# Nanobody substitutions against an AsnC family transcriptional regulator

Target, an AsnC family transcriptional regulator from Alphaproteobacteria: MRCVFVQVRCQPGKTYEVADAIYDREVVSELYSTSGDYDLLAKVYVPDDADVGHFLTQALFDIPGISRTLTTMTFKAF

Starting nanobody, numbered sequentially along the chain: QVQLVESGGGLVQAGGSLRLSCAASGFTGEVASDAWYRQAPGKEREWVAAIYSPGNEKRYADSVKGRFTISRDNAKNTVYLQMNSLKPEDTAVYYCNVIVEENDYIHEHYWGQGTQVTVSA

Predicted complex (target, then binder):
């Protein structure tokens, strides 16, 4: 499993609905509301042999109310 | 400016067929997925079908399997939903959703305005 972080920007008024949908997908280990250009920050574990973009698109991104996502790859946990 | 133009909705009797279209334009990047959602009055928006890139993998909600077929024409940047054996329960506003991969790290989500499908008993 590889750890990635996904910042999620939601359509106006949709953050709670999106957060509930993300939580229900059971692919996210941690989910936070955030300030700034994005509304949510998700910690996601991706299978080592999966294409990250393809996995996230099917597992997370196809939720109504999301407008934009930014995926941050990680290399090493300390 | 990204535009999604939905068409093909209308009134049809139970057992009938409709073909929805969603033409996408004005984006840069590659399509990661196309999807159809629907929302009936008083209900939450629900996912209906999706087609994913690469490989054109298709997935359907259980309620529509065997009756609906999603497809894409890449030359026209258009996704279709062929709806056969329609039931009154399929009555809803149908929304097109396109997820575009701007680069490996950024995905943009676009929605159409919706097209009404009404299935009479």
């Amino acid at each position: 499993m590889r750890c990635v972080f996904v910042q999620v920007r939601c359509q106006p008024g949709k953050t709670y609905e999106v957060a509930d949908a993300i939580y229900d997908r059971e692919v996210v280990s941690e989910l936070y509301s955030t300030s700034g250009d994005y509304d949510l920050l998700a910690k996601v574990y991706v299978p080592d042999d999966a294409d990250v973009g393809h996995f996230l698109t099917q597992a997370l991104f196809d939720i109504p109310g999301i407008s934009r996502t930014l995926t941050t790859m990680t290399f090493k946990a300390f | 400016q990204v535009q999604l133009v939905e068409s093909g909705g209308g009134l049809v009797q139970a057992g009938g067929s409709l073909r929805l279209s969603c033409a996408a334009s004005g984006f840069t990047g590659e399509v990661a997925s196309d999807a159809w959602y629907r929302q009936a009055p008083g209900k939450e928006r629900e996912w209906v079908a999706a087609i994913y890139s690469p490989g054109n993998e298709k997935r359907y909600a259980d309620s529509v399997k065997g009756r609906f077929t999603i497809s894409r024409d890449n030359a026209k940047n258009t996704v279709y939903l062929q709806m056969n054996s329609l039931k009154p329960e399929d009555t809803a506003v149908y929304y097109c959703n396109v997820i575009v991969e701007e680069n490996d790290y950024i995905h943009e989500h676009y929605w159409g305005q919706g097209t009404q499908v009404t299935v009479s008993a």

All structures and binding outcomes here were computed, not measured.

## CDR2 and CDR3 across the target's helix and strand

Scoring of Y52K/Y105K placed its predicted binding far below the starting design, which remained the baseline. In CDR2, Y52 had rested against target helix residues T57 and Q58 and hydrogen-bonded to target D62. In CDR3, Y105 had paired its backbone with target T71 and touched target M73. The variant could not be positioned reliably, so neither lysine's role could be read.

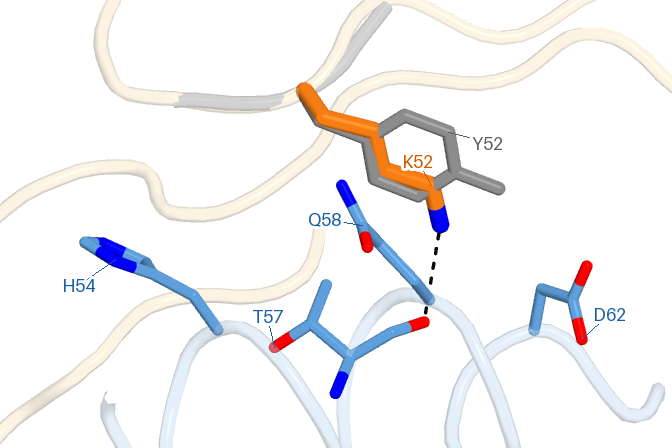
Y52K near target H54, T57, Q58 and D62, with the old side chain gray, the new one orange and target residues blue. In every panel, a dashed line is a polar contact in that particular model; the description keeps to bonds found in a majority of the models.

H107Y/H109F registered a large gain in predicted affinity and became the baseline. Both CDR3 positions kept their backbone hydrogen bonds to the target strand and their contact with target F61. F109 gave up the histidine's hydrogen bond to the backbone of target I66, but extended its packing from target F61, I66 and S67 to R68 and T69. Larger, less polar rings probably covered this patch better, though the credit could not be divided between them.

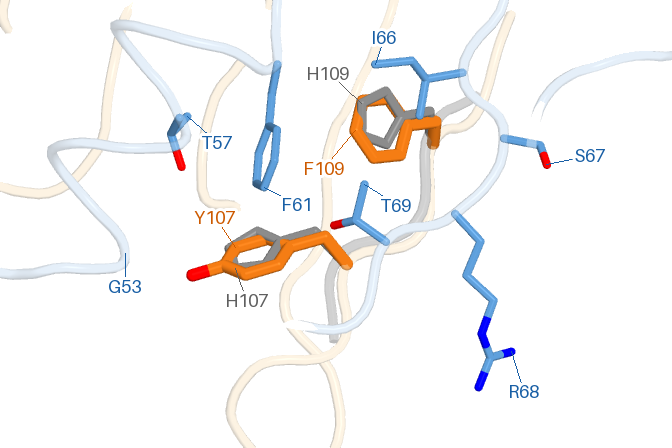
H109F and H107Y with target G53, T57, F61 and I66 through T69.

For the G55D/Y105G/E108D variant, predicted affinity rose, and all three substitutions were carried forward. G105 retained the backbone bond to target T71 while shedding the tyrosine's packing against target T71 and M73, suggesting that the ring was dispensable. The shorter D108 kept the salt bridge to target R68 without lying against it. In CDR2, position 55 made no lasting contact before or after, but neighboring P54 now met target H54.

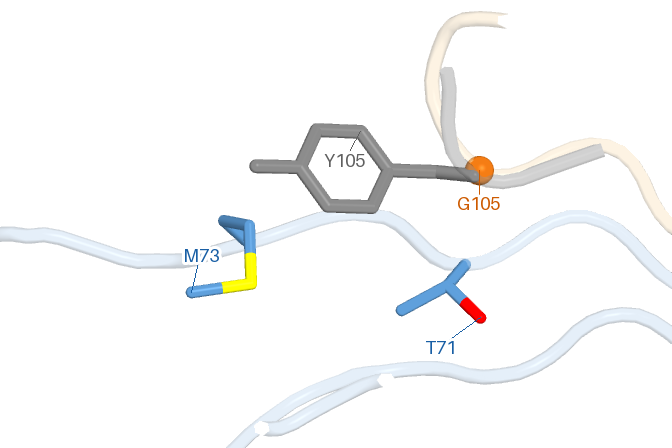
Y105G beside target T71 and M73.

The S53Y/G105L/F109H variant was predicted to bind worse than the baseline and was dropped. Position 53 only grazed target H54 with either side chain. L105 restored packing against target T71 and M73, whereas H109 lost the phenylalanine's reach to target R68 and T69. Binder W47 and P54 also lost contacts. Reduced coverage of the strand plausibly outweighed anything recovered at 105.

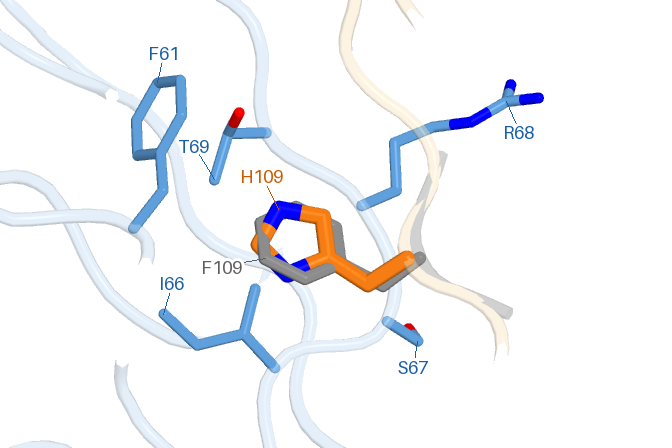
F109H with target F61 and I66 through T69.

## CDR3 beside target R68 and L70

Scoring put I99K/I106H far below the baseline in predicted binding. K99 still touched target F61, as the isoleucine had, but brought a charge next to that nonpolar ring. H106 stayed against target R68 and L70 and added a hydrogen bond to target Y38, while framework W111 came away from target P64. The cost of partly burying polar groups may have exceeded the value of the new bond.

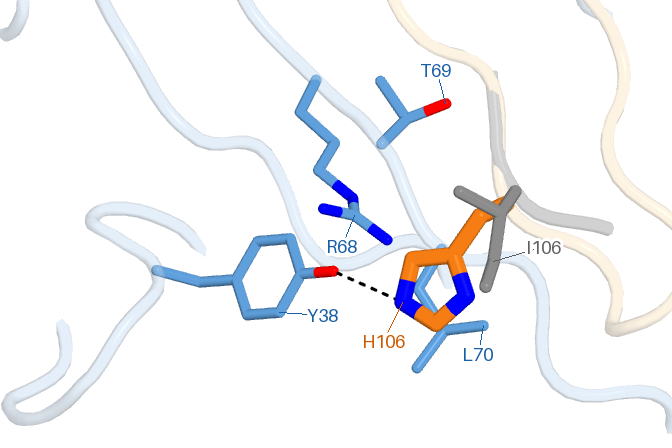
I106H among target Y38, R68, T69 and L70.

S33T/I106D showed a large drop in predicted affinity. Position 33, in CDR1, merely brushed target T57 in both designs. D106 replaced the isoleucine's packing against target R68 with a salt bridge, yet remained against target L70, a poor neighbor for a carboxylate. Binder Y52 also lost its hydrogen bond to target D62. Together with the previous design, this suggested that position 106 was better kept nonpolar.

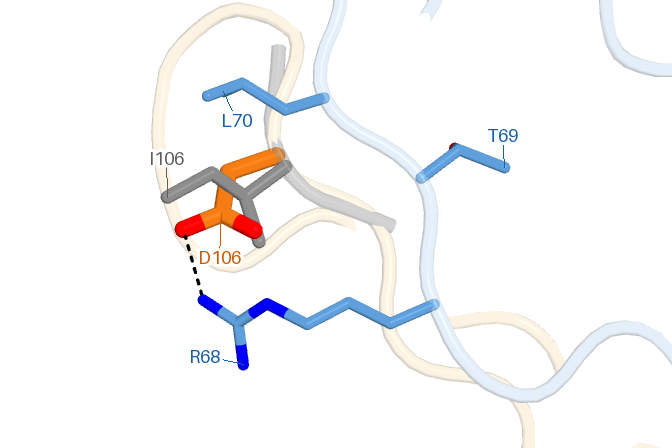
I106D beside target R68, T69 and L70.

For P54R/I106L, modelled affinity rose, making this the new baseline. R54 kept the proline's contact with target H54 and also reached target D51, where its positive charge could be welcome, although no salt bridge appeared. L106 lay against target R68 and L70 just as the isoleucine had. The added contact was in CDR2, but a better fit of the leucine could also have contributed.

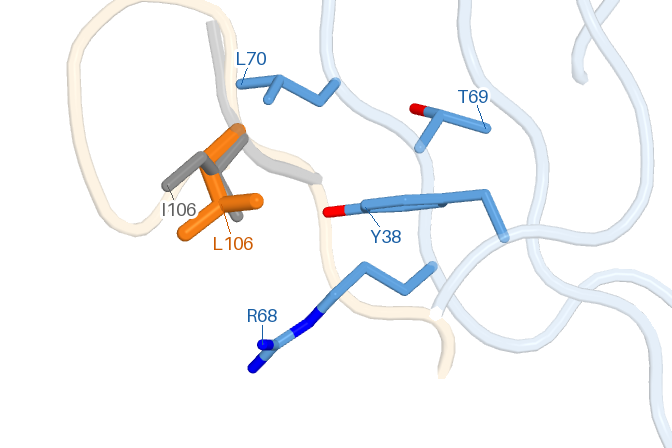
I106L among target Y38, R68, T69 and L70.

## The target helix and the patch around target F61

The A32V/S33D/Y52K variant was predicted to bind far worse than the baseline. In CDR1, V32 lost the alanine's faint contact with target T57, while D33 settled against that residue. K52 held on to target T57 alone, forfeiting the tyrosine's packing against target Q58 and D62 and its hydrogen bond to the latter. The lysine formed no salt bridge in exchange, and binder R59 lost its bond to target Q58. Removal of the tyrosine was a likely cause.

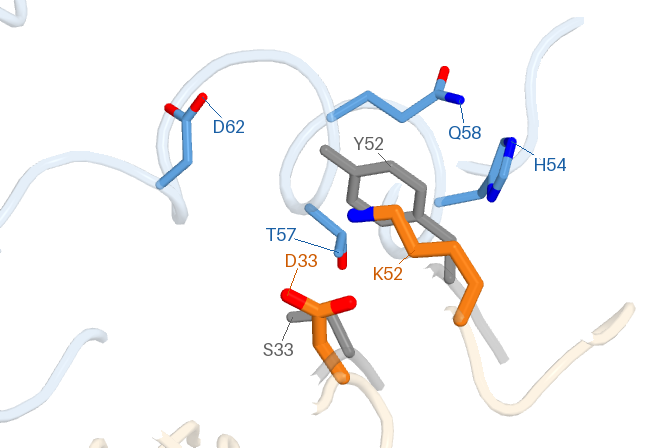
Y52K and S33D near target H54, T57, Q58 and D62.

Scoring of R54I/F109H left its predicted binding far below the baseline. I54 still met target D51 and H54, though without a charge to complement the aspartate. H109 kept most of the phenylalanine's contacts, trading packing against target T69 for a hydrogen bond. Framework Y37 lost its bond to the backbone of target I63, and W47 left target D62. These modest changes did not fully explain so large a decline.

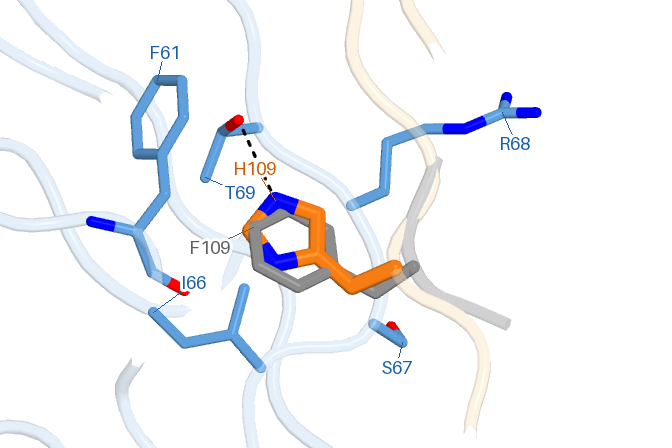
F109H against target F61, I66, S67, R68 and T69.

I99Y/G105E came back with predicted affinity sharply down. In the baseline, I99 touched target F61 and G105 bonded to target T71 through its backbone. The variant had no dependable binding geometry, so its contacts were unknown. A tyrosine crowding target F61, or a glutamate unsettling the CDR3 loop, remained conjecture.

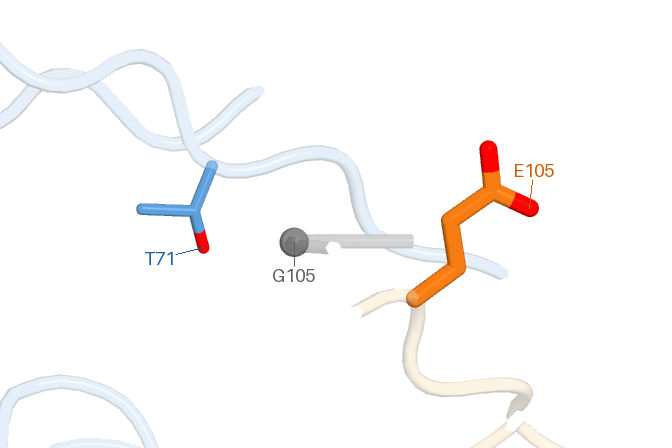
G105E beside target T71, with the variant laid onto the baseline's pose.

## Polar contacts at target Q58, D62 and R68

For the D55S/R59Q variant, computed affinity fell relative to the baseline. Position 55 only skimmed target H54 either way. R59 had both lain along target Q58 and hydrogen-bonded to it, whereas the shorter Q59 hardly reached it. Binder R54 also lost contact with target H54. The arginine's length at 59 probably helped hold CDR2 to the helix.

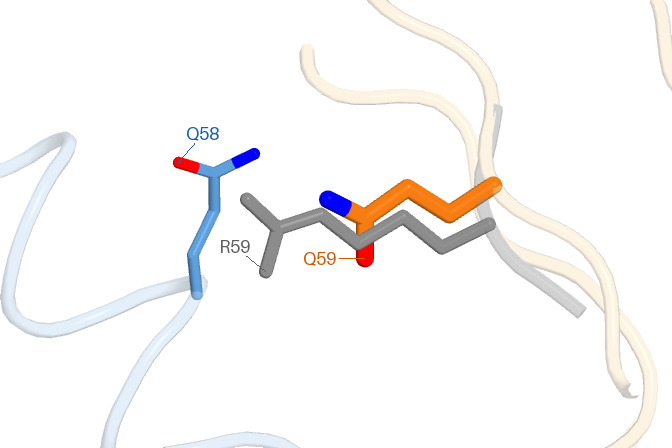
R59Q beside target Q58.

The Y52L/L106I/D108R variant was expected to bind far worse than the baseline. L52 touched target Q58 and F61 but had no hydroxyl to offer target D62. I106 kept contact with target R68 and lost target L70. R108 replaced the salt bridge to target R68 with two positive charges close together. Since isoleucine at 106 had served in earlier baselines, repulsion and the missing tyrosine seemed the likelier causes.

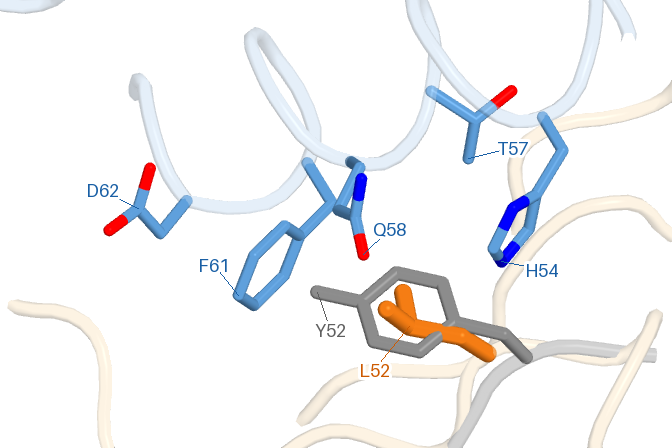
Y52L with target H54, T57, Q58, F61 and D62.

## The CDR3 aromatics and the CDR2 rim

Scoring placed R54Y/Y107N/F109A below the baseline in predicted binding. Y54 retained the contacts with target D51 and H54, and N107 still touched target F61. A109 packed only against target S67, abandoning most of the surface the phenylalanine had covered. Both CDR3 positions kept their backbone bonds to the strand, which suggested that this pairing alone could not preserve the predicted affinity.

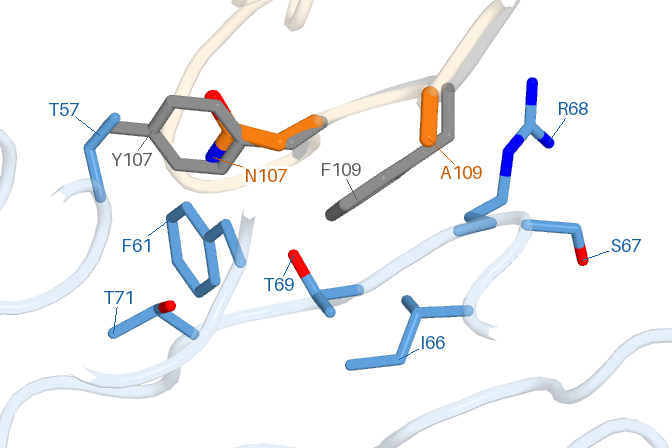
Y107N and F109A with target T57, F61, I66 through T69, and T71.

R54I/D104P registered a decrease in predicted affinity. I54 met target D51 and H54 as the arginine had, and CDR3 position 104 had no persistent contact in either form. Elsewhere, binder Y37 and Y52 lost their hydrogen bonds to target I63 and D62, respectively. The contacts at the substituted sites did not explain the result; lost charge at 54 and a loop constrained by proline were both possible.

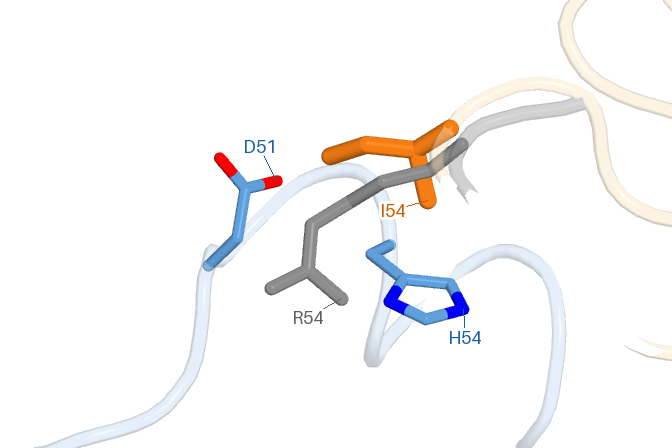
R54I beside target D51 and H54.

For R59N/Y107T, modelled affinity fell below the baseline. N59, like the glutamine tried there, scarcely reached target Q58 and lost the arginine's hydrogen bond. T107 preserved the backbone bond to target T69 and the contact with target F61, though threonine offers less surface than tyrosine. Either shortening could have mattered.

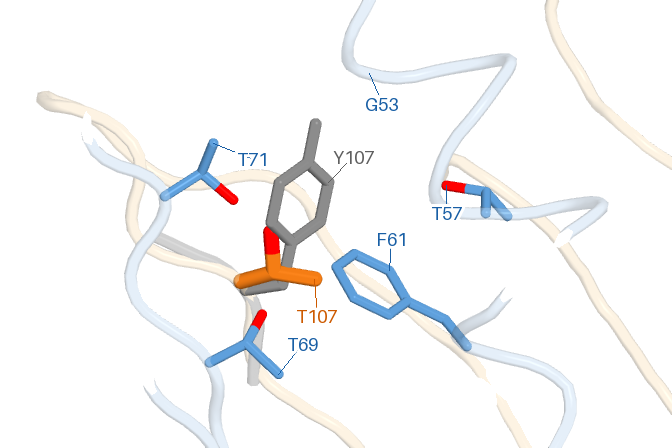
Y107T among target G53, T57, F61, T69 and T71.

The Y52P/L106W/F109L variant was predicted to bind far worse, leaving the baseline unchanged. It removed the tyrosine bonded to target D62, enlarged the side chain facing target R68 and L70, and took away a ring lying against target F61 and the strand. No trustworthy placement on the target emerged, so the loss could not be traced to particular contacts.

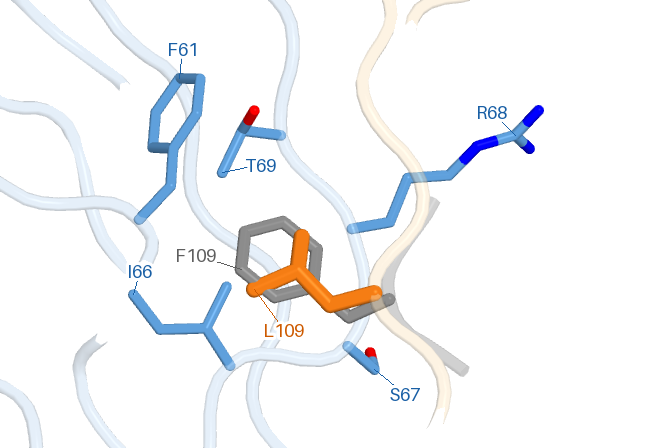
F109L with target F61 and I66 through T69.

## The whole interface

The best design carried P54R/G55D/Y105G/I106L/H107Y/E108D/H109F. Its predicted binding was far better than that of the starting nanobody, and its interface was modelled with confidence.

Final sequence: QVQLVESGGGLVQAGGSLRLSCAASGFTGEVASDAWYRQAPGKEREWVAAIYSRDNEKRYADSVKGRFTISRDNAKNTVYLQMNSLKPEDTAVYYCNVIVEENDGLYDFYWGQGTQVTVSA

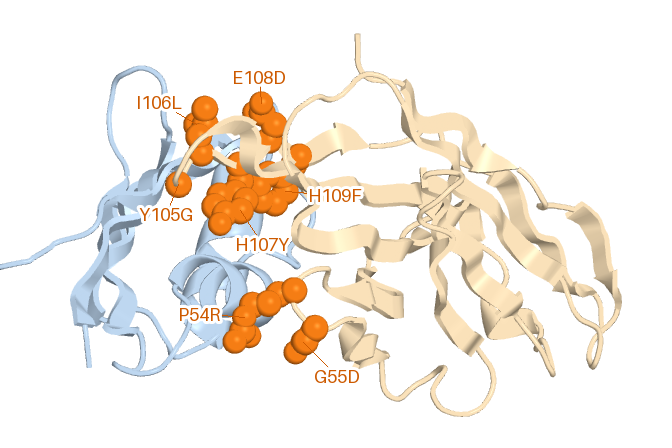
The final complex, with the target pale blue, the binder pale orange and side chains that differ from the start as orange spheres.

The predictions favored a CDR3 whose backbone at 105, 107 and 109 paired with target T71, T69 and S67. Around target F61, they favored aromatic Y107 and F109 alongside nonpolar I99. They also preferred an aliphatic residue at 106 against target L70 and an acid at 108 opposite target R68, while glycine sufficed at 105.

In CDR2, the favored arrangement had Y52 spanning target T57, Q58 and D62, R54 near target D51 and H54, and a long R59 joining E57 in bonding to target Q58. Framework Y37, R45, W47 and W111 met the target loop from D62 to P64 but were never varied.

The predictions argued against replacing Y52, shortening R59, returning to histidine at 109, putting lysine or tyrosine at 99, making 106 polar or placing a positive charge at 108. Every design combined substitutions, so each of these preferences was an inference. Across the series, designs that traded nonpolar side chains for a new hydrogen bond or salt bridge fared worse in the predictions than those that kept them.